Side-chain replacements in a minibinder against a chemotaxis protein

The target was a chemotaxis protein from an unclassified Mariprofundus, possibly a single domain of it, and the starting design was a helical minibinder of 67 residues.

Target sequence: MLQVVIAGSEVLIRSSEIREVVRPLPLTKVPMGPDHILGLANIHGQIVSVIDAGKVSSLPSINSSDNNSSRARFLVLRHPVMHVGLRVDEVKRLRKVDNQMLNRKKNGDDAVYVVEIDGFTFDVLDTSKLFH

Starting design: PSPPFVPAAFEDLVDHLRPVLAALFPPWPIEEIRREVATTPALMRFVREVAATRQRQRDRARRRRGQ

Predicted complex (target, then binder):
């Protein structure tokens, strides 16, 4: 799993959900688009909508991700229909996660997972649940 | 109807935006998305940049095949 920083929180994203990680590119604003769409990127001739991960996640938000852009990355997602990228505040590292480390936190309709590593707990962000 | 000289990337952008904006209620009709793209200079510039990138990729692929 990939460990990333979103809105001051460290979370894990399954590597299988990520096509590639790129440095921020110039974005073209979408007029009348909602706040969480930061803009459009041209990634090797592919049109990608870049979305603020902090504004679409269900994570507790401490502050917006507006301060330090030098560590920011775009995570281009694997999606069969929508070509979207997530802006995250930082990409830390890959983590090996076994099923024993994975704990289920039930929230009504949706399964929510957490991972415990060395006494630290990380939420697992499921990118498929961000765009219904 | 679309203008007669738009690149294929124009319709690709319109088709791309439809599901992205629909995830954020209320959904936009596709004709309103098409109009917004066609009348927004920054979006048409983006369309042309995508078209140019794709043309360079086609030219590069042709050179690999000995063209």
């Amino acid at each position: 799993m990939l460990q990333v920083v979103i809105a001051g929180s460290e979370v894990l994203i399954r590597s299988s959900e990520i096509r590639e990680v790129v440095r921020p590119l110039p974005l073209t604003k979408v007029p009348m688009g909602p706040d969480h769409i930061l803009g459009l990127a041209n990634i090797h001739g592919q049109i990608v909508s870049v979305i603020d991960a902090g504004k679409v996640s269900s994570l507790p938000s401490i502050n917006s991700s507006d301060n330090n852009s030098s560590r920011a990355r775009f995570l281009v997602l694997r999606h069969p229909v929508m070509h979207v990228g997530l802006r995250v505040d930082e990409v830390k590292r890959l983590r090996k996660v076994d099923n024993q480390m994975l704990n289920r936190k039930k929230n009504g309709d949706d399964a929510v997972y957490v991972v415990e590593i060395d006494g630290f707990t990380f939420d697992v962000l499921d990118t498929s649940k961000l765009f219904h | 109807p679309s203008p007669p000289f738009v690149p294929a990337a124009f319709e690709d952008l319109v088709d791309h935006l439809r599901p992205v904006l629909a995830a954020l209620f209320p959904p936009w009709p596709i004709e309103e998305i098409r109009r917004e793209v066609a009348t927004t200079p920054a979006l048409m510039r983006f369309v042309r940049e995508v078209a140019a990138t794709r043309q360079r990729q086609r030219d590069r692929a042709r050179r690999r095949r000995g063209q």

Every structure and every effect on binding described here was computed, not measured.

The binder's first helix lay across the target's strands, with Leu13, His16 and Val20 reaching a surface that included the target's Leu40, Ile47 and Ser49. The binder's Trp28 and Leu43 met a target loop at Met32 and Pro31, respectively. Its third helix, from Phe46 to Gln57, followed the target's turn around Asn42, His44 and Gly45. Each trial was built on the working design, the best one up to that point, and compared with it.

The first trial changed threonine 53 to serine in the third helix. The threonine had hydrogen-bonded to the target's Asn42 and rested against His44 and Gly45. For this variant, predicted affinity stayed level, and threonine remained. Serine kept the hydrogen bond but lost the packing, suggesting that the hydroxyl mattered more than the methyl group.

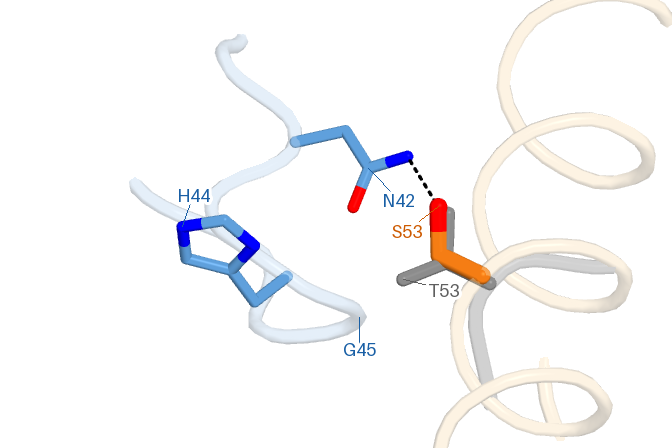
Threonine 53 to serine beside the target's Asn42, His44 and Gly45, with the old side chain gray, the new one orange and target residues blue. Each close-up shows one of several predicted models, with close polar atoms joined by dashes; the text goes by what most predictions agree on, which may be fewer bonds.

Next came tryptophan 28 to arginine, in a binder loop that leaned on the target's Met32. Under this replacement, predicted binding was better, and the variant became the working design. Arginine also lay against Met32, while the binder's His16 stopped packing on the target's Ser49 but kept its hydrogen bond there. These contacts did not explain the gain.

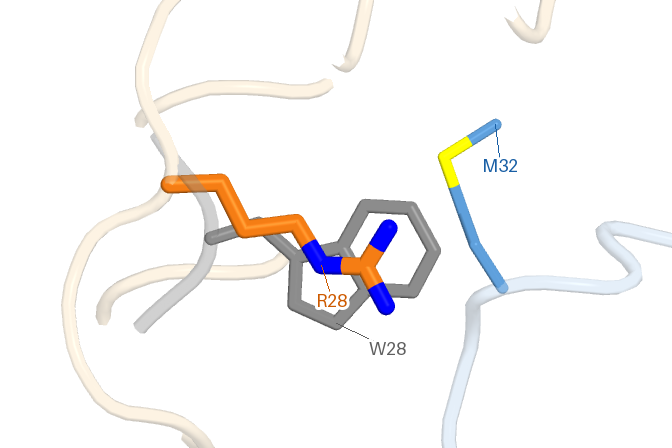
Tryptophan 28 to arginine beside the target's Met32.

Trial 3 changed threonine 53 to asparagine, at the hydrogen bond to the target's Asn42. Binding afterward was predicted to be weaker, so threonine stayed. Asparagine packed on the target's His44 and Gly45 and bonded to the Gly45 backbone, but lost the link to Asn42. Since serine had preserved that link at no cost, its loss was the likely cause.

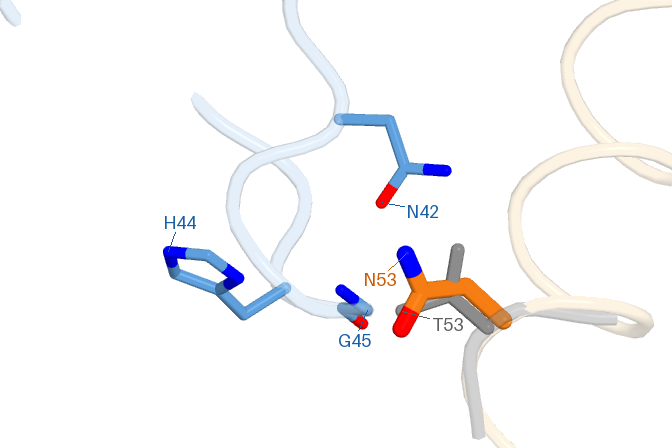
Threonine 53 to asparagine near the target's Asn42, His44 and Gly45.

Trial 4 combined histidine 16 to tryptophan with phenylalanine 46 to tyrosine. The histidine had touched the target's Ile47, Val48 and His83 and hydrogen-bonded to Ser49; the phenylalanine had lain among Thr28, Leu40, Ala41, Asn42 and Ile47. For this variant, predicted affinity fell sharply, and both replacements were dropped. Tyrosine kept the ring's contacts and added a hydrogen bond to the target's Ala41 backbone, whereas tryptophan lost Val48 and Ser49. That pointed toward position 16, although the two effects could not be separated.

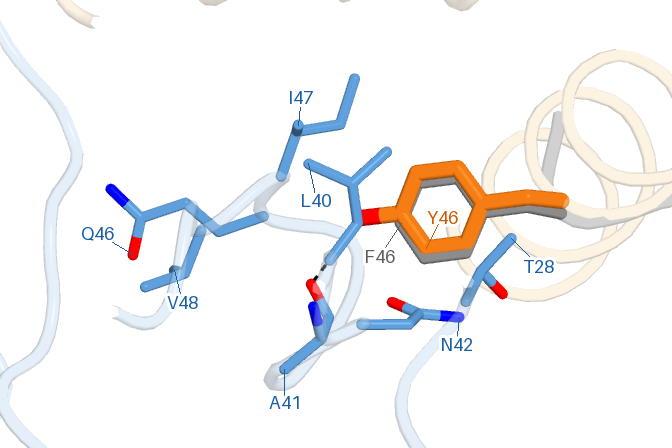
Phenylalanine 46 to tyrosine among target residues including Thr28, Leu40, Ala41, Asn42 and Ile47.

Trial 5 paired proline 7 to glutamate with phenylalanine 25 to tyrosine. The proline, early in the first helix, had no lasting target contact, and the phenylalanine, in the following loop, touched the target's Gly33 and Pro34. Under the pair, modelled binding was better, and both entered the working design. Glutamate stayed clear of the target, and tyrosine rested on Pro34. More polar side chains may have suited these positions, but no new contact accounted for the gain, and neither replacement could be credited alone.

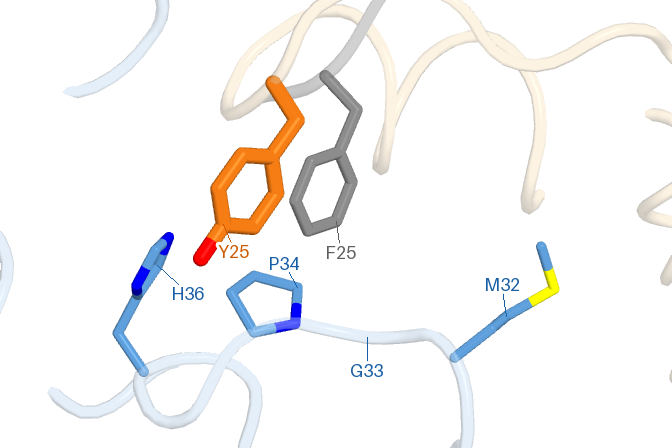
Phenylalanine 25 to tyrosine near the target's Met32, Gly33, Pro34 and His36.

Trial 6 changed aspartate 59 to glutamate, at a third-helix position without steady target contact. Predicted binding afterward was about the same, and aspartate was retained. Glutamate carried the same charge and did not reach the target either, which probably explained the indifference.

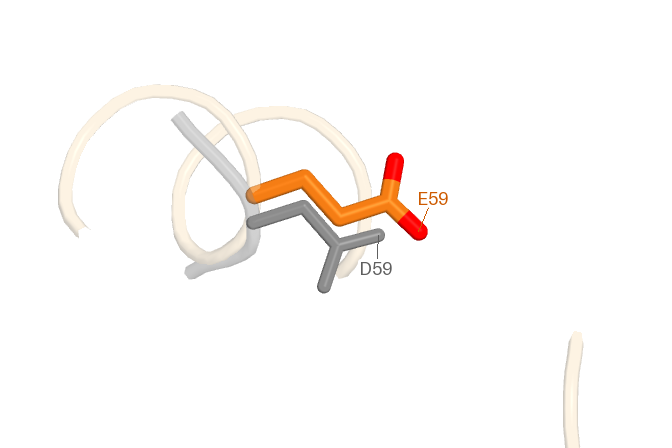
Aspartate 59 to glutamate, with no target residue close enough to be drawn.

Trial 7 changed leucine 43 to tyrosine, where the third helix met the target's Pro31. For this variant, computed affinity stayed level, so leucine remained. The ring touched both Pro31 and Leu40 of the target, while contacts along the binder's first helix shifted, with Leu17 taking over from Leu13 against Leu40. The extra bulk seemed to redistribute the packing without improving it.

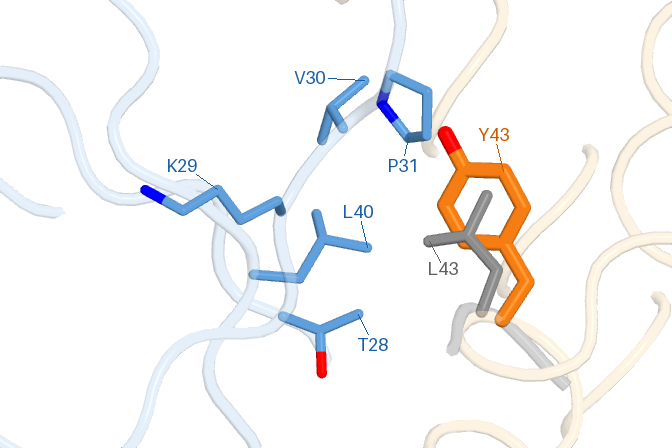
Leucine 43 to tyrosine near the target's Thr28, Val30, Pro31 and Leu40.

Trial 8 changed alanine 23 to valine, late in the first helix. Alanine had touched the target's Met82 and formed a backbone-to-backbone hydrogen bond with His132. Under valine, predicted binding was essentially unaffected, and alanine was kept. Valine reached the target's Met82 and Phe131 but lost the hydrogen bond, plausibly an even trade.

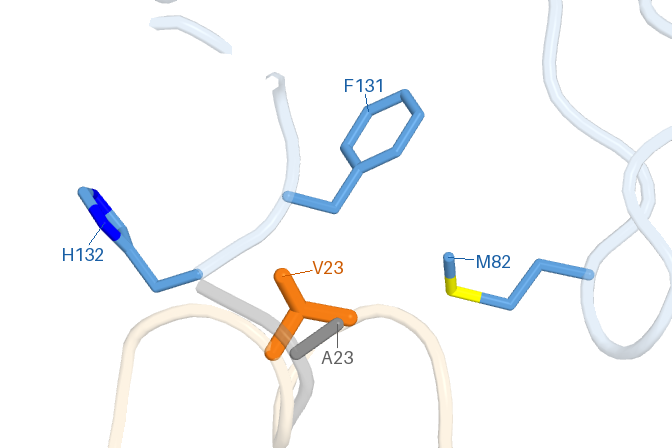
Alanine 23 to valine beside the target's Met82, Phe131 and His132.

Trial 9 changed arginine 28 to leucine, against the target's Met32. Binding afterward was predicted to be much the same, and arginine stayed. Leucine also packed on Met32, amid small shifts elsewhere, so a positive charge did not appear necessary here.

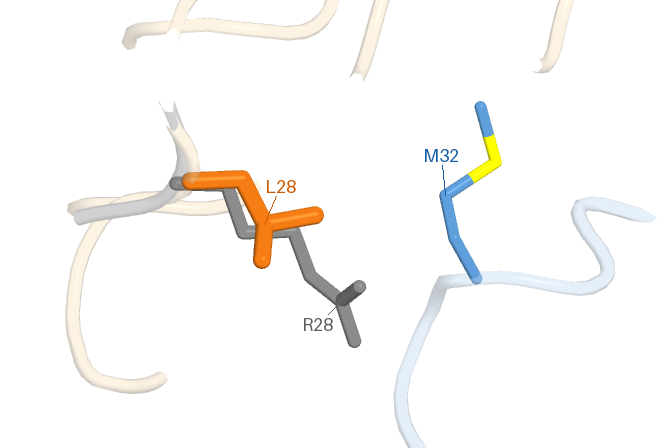
Arginine 28 to leucine beside the target's Met32.

Trial 10 changed phenylalanine 46 to threonine, removing the ring that spanned the target's surface from Thr28 to Leu40 and Ile47. For this variant, predicted affinity fell steeply, and phenylalanine was retained. Threonine touched and hydrogen-bonded to the target's Thr28 but lost Leu40, Ala41, Asn42 and Ile47. The small polar side chain probably left a hydrophobic patch uncovered, a cost the new bond could not repay.

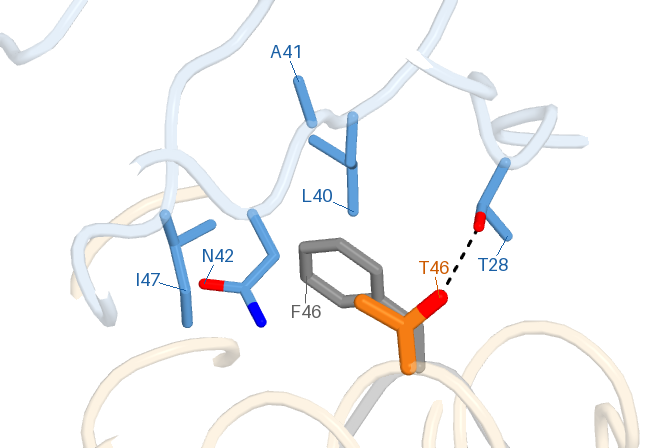
Phenylalanine 46 to threonine near the target's Thr28, Leu40, Ala41, Asn42 and Ile47.

Trial 11 changed valine 20 to isoleucine, where the first helix rested on the target's Ser49 and Met82. Under isoleucine, modelled binding was about unchanged, and valine remained. The longer side chain kept Ser49 and exchanged Met82 for the target's Ile37, apparently swapping one nonpolar contact for a comparable one.

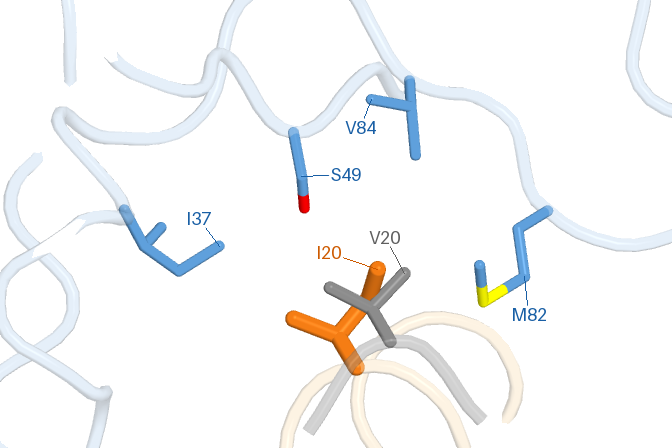
Valine 20 to isoleucine among the target's Ile37, Ser49, Met82 and Val84.

Trial 12 joined histidine 16 to isoleucine with tyrosine 25 to valine. The histidine had packed around the target's Ile47 and bonded to Ser49, and the tyrosine had touched Pro34. Predicted binding afterward was far weaker, and neither replacement was kept. Isoleucine retained the target's Ile47 and His83 but lost Val48 and, having no polar group, the Ser49 bond. Valine lost steady contact altogether. Either could have contributed, though the losses at position 16 echoed those with tryptophan.

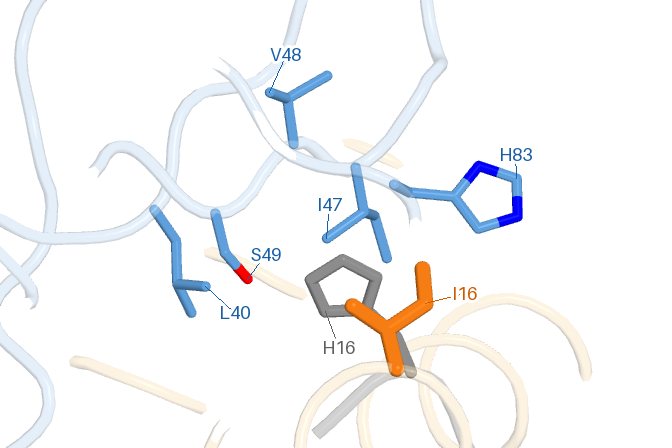
Histidine 16 to isoleucine near the target's Leu40, Ile47, Val48, Ser49 and His83.

Trial 13 changed arginine 28 to tryptophan, restoring the original residue beside the target's Met32. For this variant, predicted affinity stayed level, and arginine remained. Tryptophan packed on Met32 as before. Arginine's earlier advantage may therefore have been marginal, or dependent on the sequence before positions 7 and 25 changed.

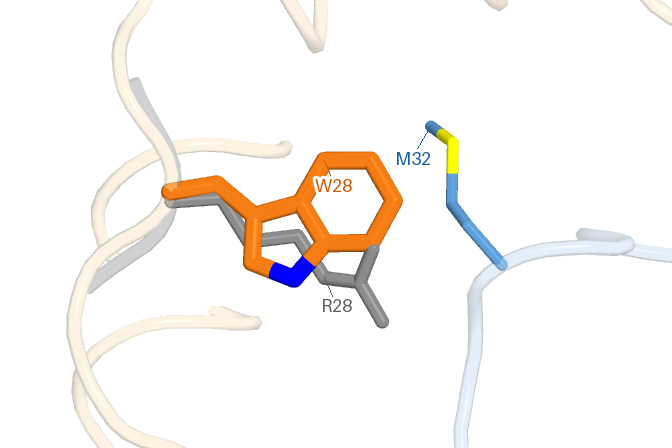
Arginine 28 to tryptophan beside the target's Met32.

Trial 14 combined alanine 9 to methionine with histidine 16 to glutamate. The alanine had only grazed the target's Ile47, while the histidine had engaged Ile47, Val48, Ser49 and His83. Under the pair, computed binding was much worse, and both were discarded. Methionine found no steady contact, glutamate merely brushed Ile47, and the binder's Asp12 and Leu13 lost their hold on that same residue. A carboxylate probably suited this largely nonpolar surface poorly, though a contribution from methionine could not be excluded.

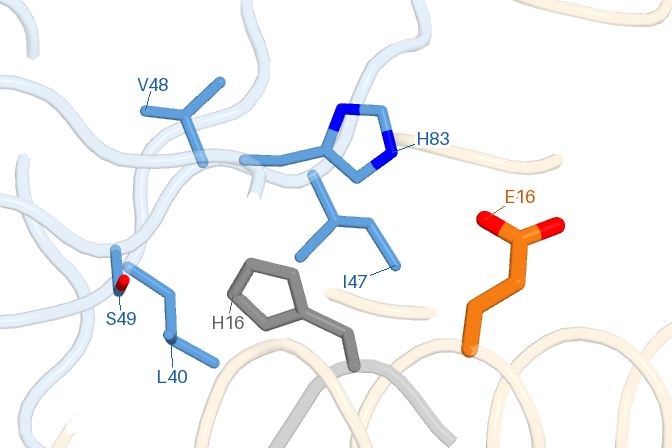
Histidine 16 to glutamate near the target's Leu40, Ile47, Val48, Ser49 and His83.

Trial 15 changed proline 26 to arginine, at a loop position with no lasting target contact. Binding afterward was predicted to be stronger, and the variant became the working design. Arginine made no steady contact itself, but the binder's Pro19 now packed on the target's Met82 and its Ala23 on the target's Phe131. The binder's Leu24 exchanged packing on the target's His36 for a backbone hydrogen bond to it. Removing a rigid proline may have let the end of the first helix settle more favorably.

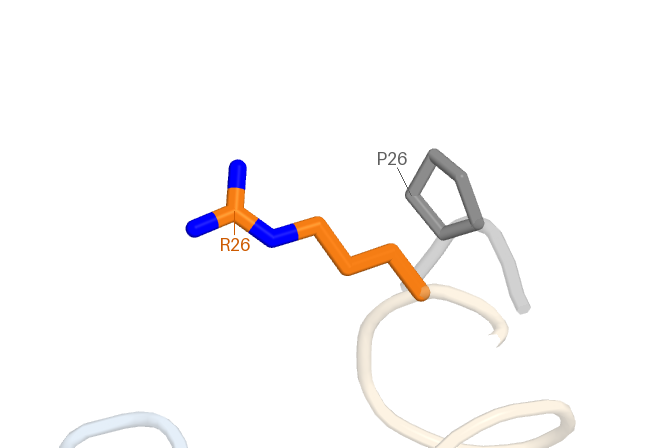
Proline 26 to arginine, with no target residue near enough to be drawn.

Trial 16 changed phenylalanine 46 to leucine, at the ring's seat among the target's Thr28, Leu40, Ala41, Asn42 and Ile47. For this variant, modelled affinity stayed level, and phenylalanine was kept. Leucine touched only Thr28 and Leu40. Set beside threonine, this suggested that hydrophobic bulk against the target's Leu40 mattered more than an aromatic ring.

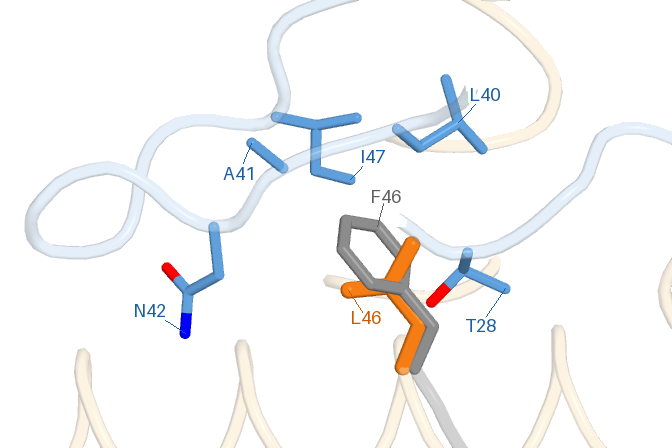
Phenylalanine 46 to leucine near the target's Thr28, Leu40, Ala41, Asn42 and Ile47.

Trial 17 paired tyrosine 25 to aspartate with isoleucine 33 to valine. The tyrosine had lain against the target's Gly33 and Pro34, and the isoleucine, in the second helix, against Met32. Under the pair, predicted binding was largely unaffected, and neither was adopted. Aspartate still touched Pro34, valine still touched Met32, and the binder's Arg28 gained a hydrogen bond to the Met32 backbone. This target loop seemed to tolerate smaller partners.

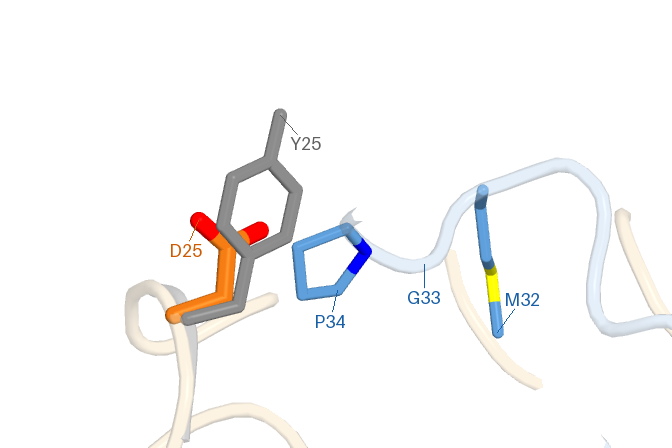
Tyrosine 25 to aspartate beside the target's Met32, Gly33 and Pro34.

Trial 18 changed glutamine 57 to asparagine, where the third helix hydrogen-bonded to the backbone of the target's His44. Predicted binding afterward was about the same, and glutamine stayed. The shorter amide made the same bond, which likely explained the result.

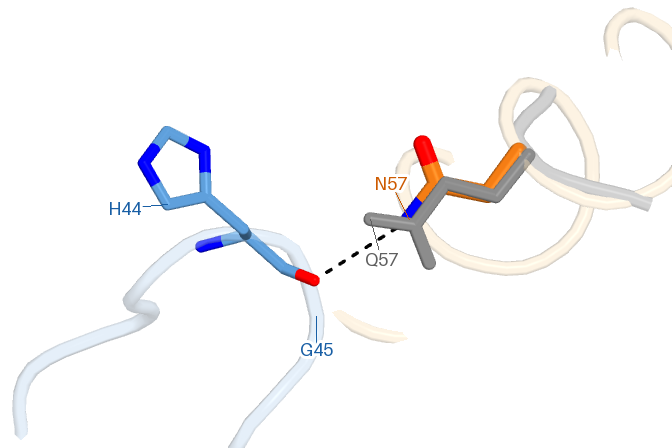
Glutamine 57 to asparagine near the target's His44 and Gly45.

The best design overall came from trial 15 and carried proline 7 to glutamate, phenylalanine 25 to tyrosine, proline 26 to arginine and tryptophan 28 to arginine. It was predicted to bind far better than the starting design, with a confidently modelled interface.

Final design: PSPPFVEAAFEDLVDHLRPVLAALYRPRPIEEIRREVATTPALMRFVREVAATRQRQRDRARRRRGQ

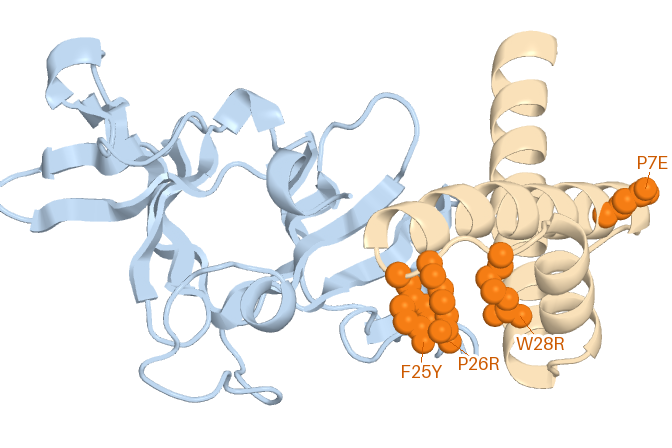
The whole final complex, with the target pale blue, the binder pale orange and side chains that differ from the start as orange spheres.

Against this target, the predictions favored a mostly nonpolar core with a few well-placed hydrogen bonds. Binder position 46 called for a sizeable hydrophobic side chain, phenylalanine or leucine, over the target's Leu40. Position 16 favored histidine, packing on the target's Ile47 and bonding to Ser49: every variant without it fared far worse, although each also carried another replacement. Position 53 favored threonine or serine, with a hydroxyl for the target's Asn42, and either amide served at position 57. Nonpolar residues at 13, 20, 23, 24 and 43 filled out the interface.

The predicted gains came from replacements outside that core, mainly in the loop after the first helix, and those tested at 20, 23 and 43 showed that extra bulk alone brought no benefit. The predictions argued against a small polar residue at 46, against giving up the hydrogen bond from position 53 to the target's Asn42 and, more tentatively, against replacing the binder's His16.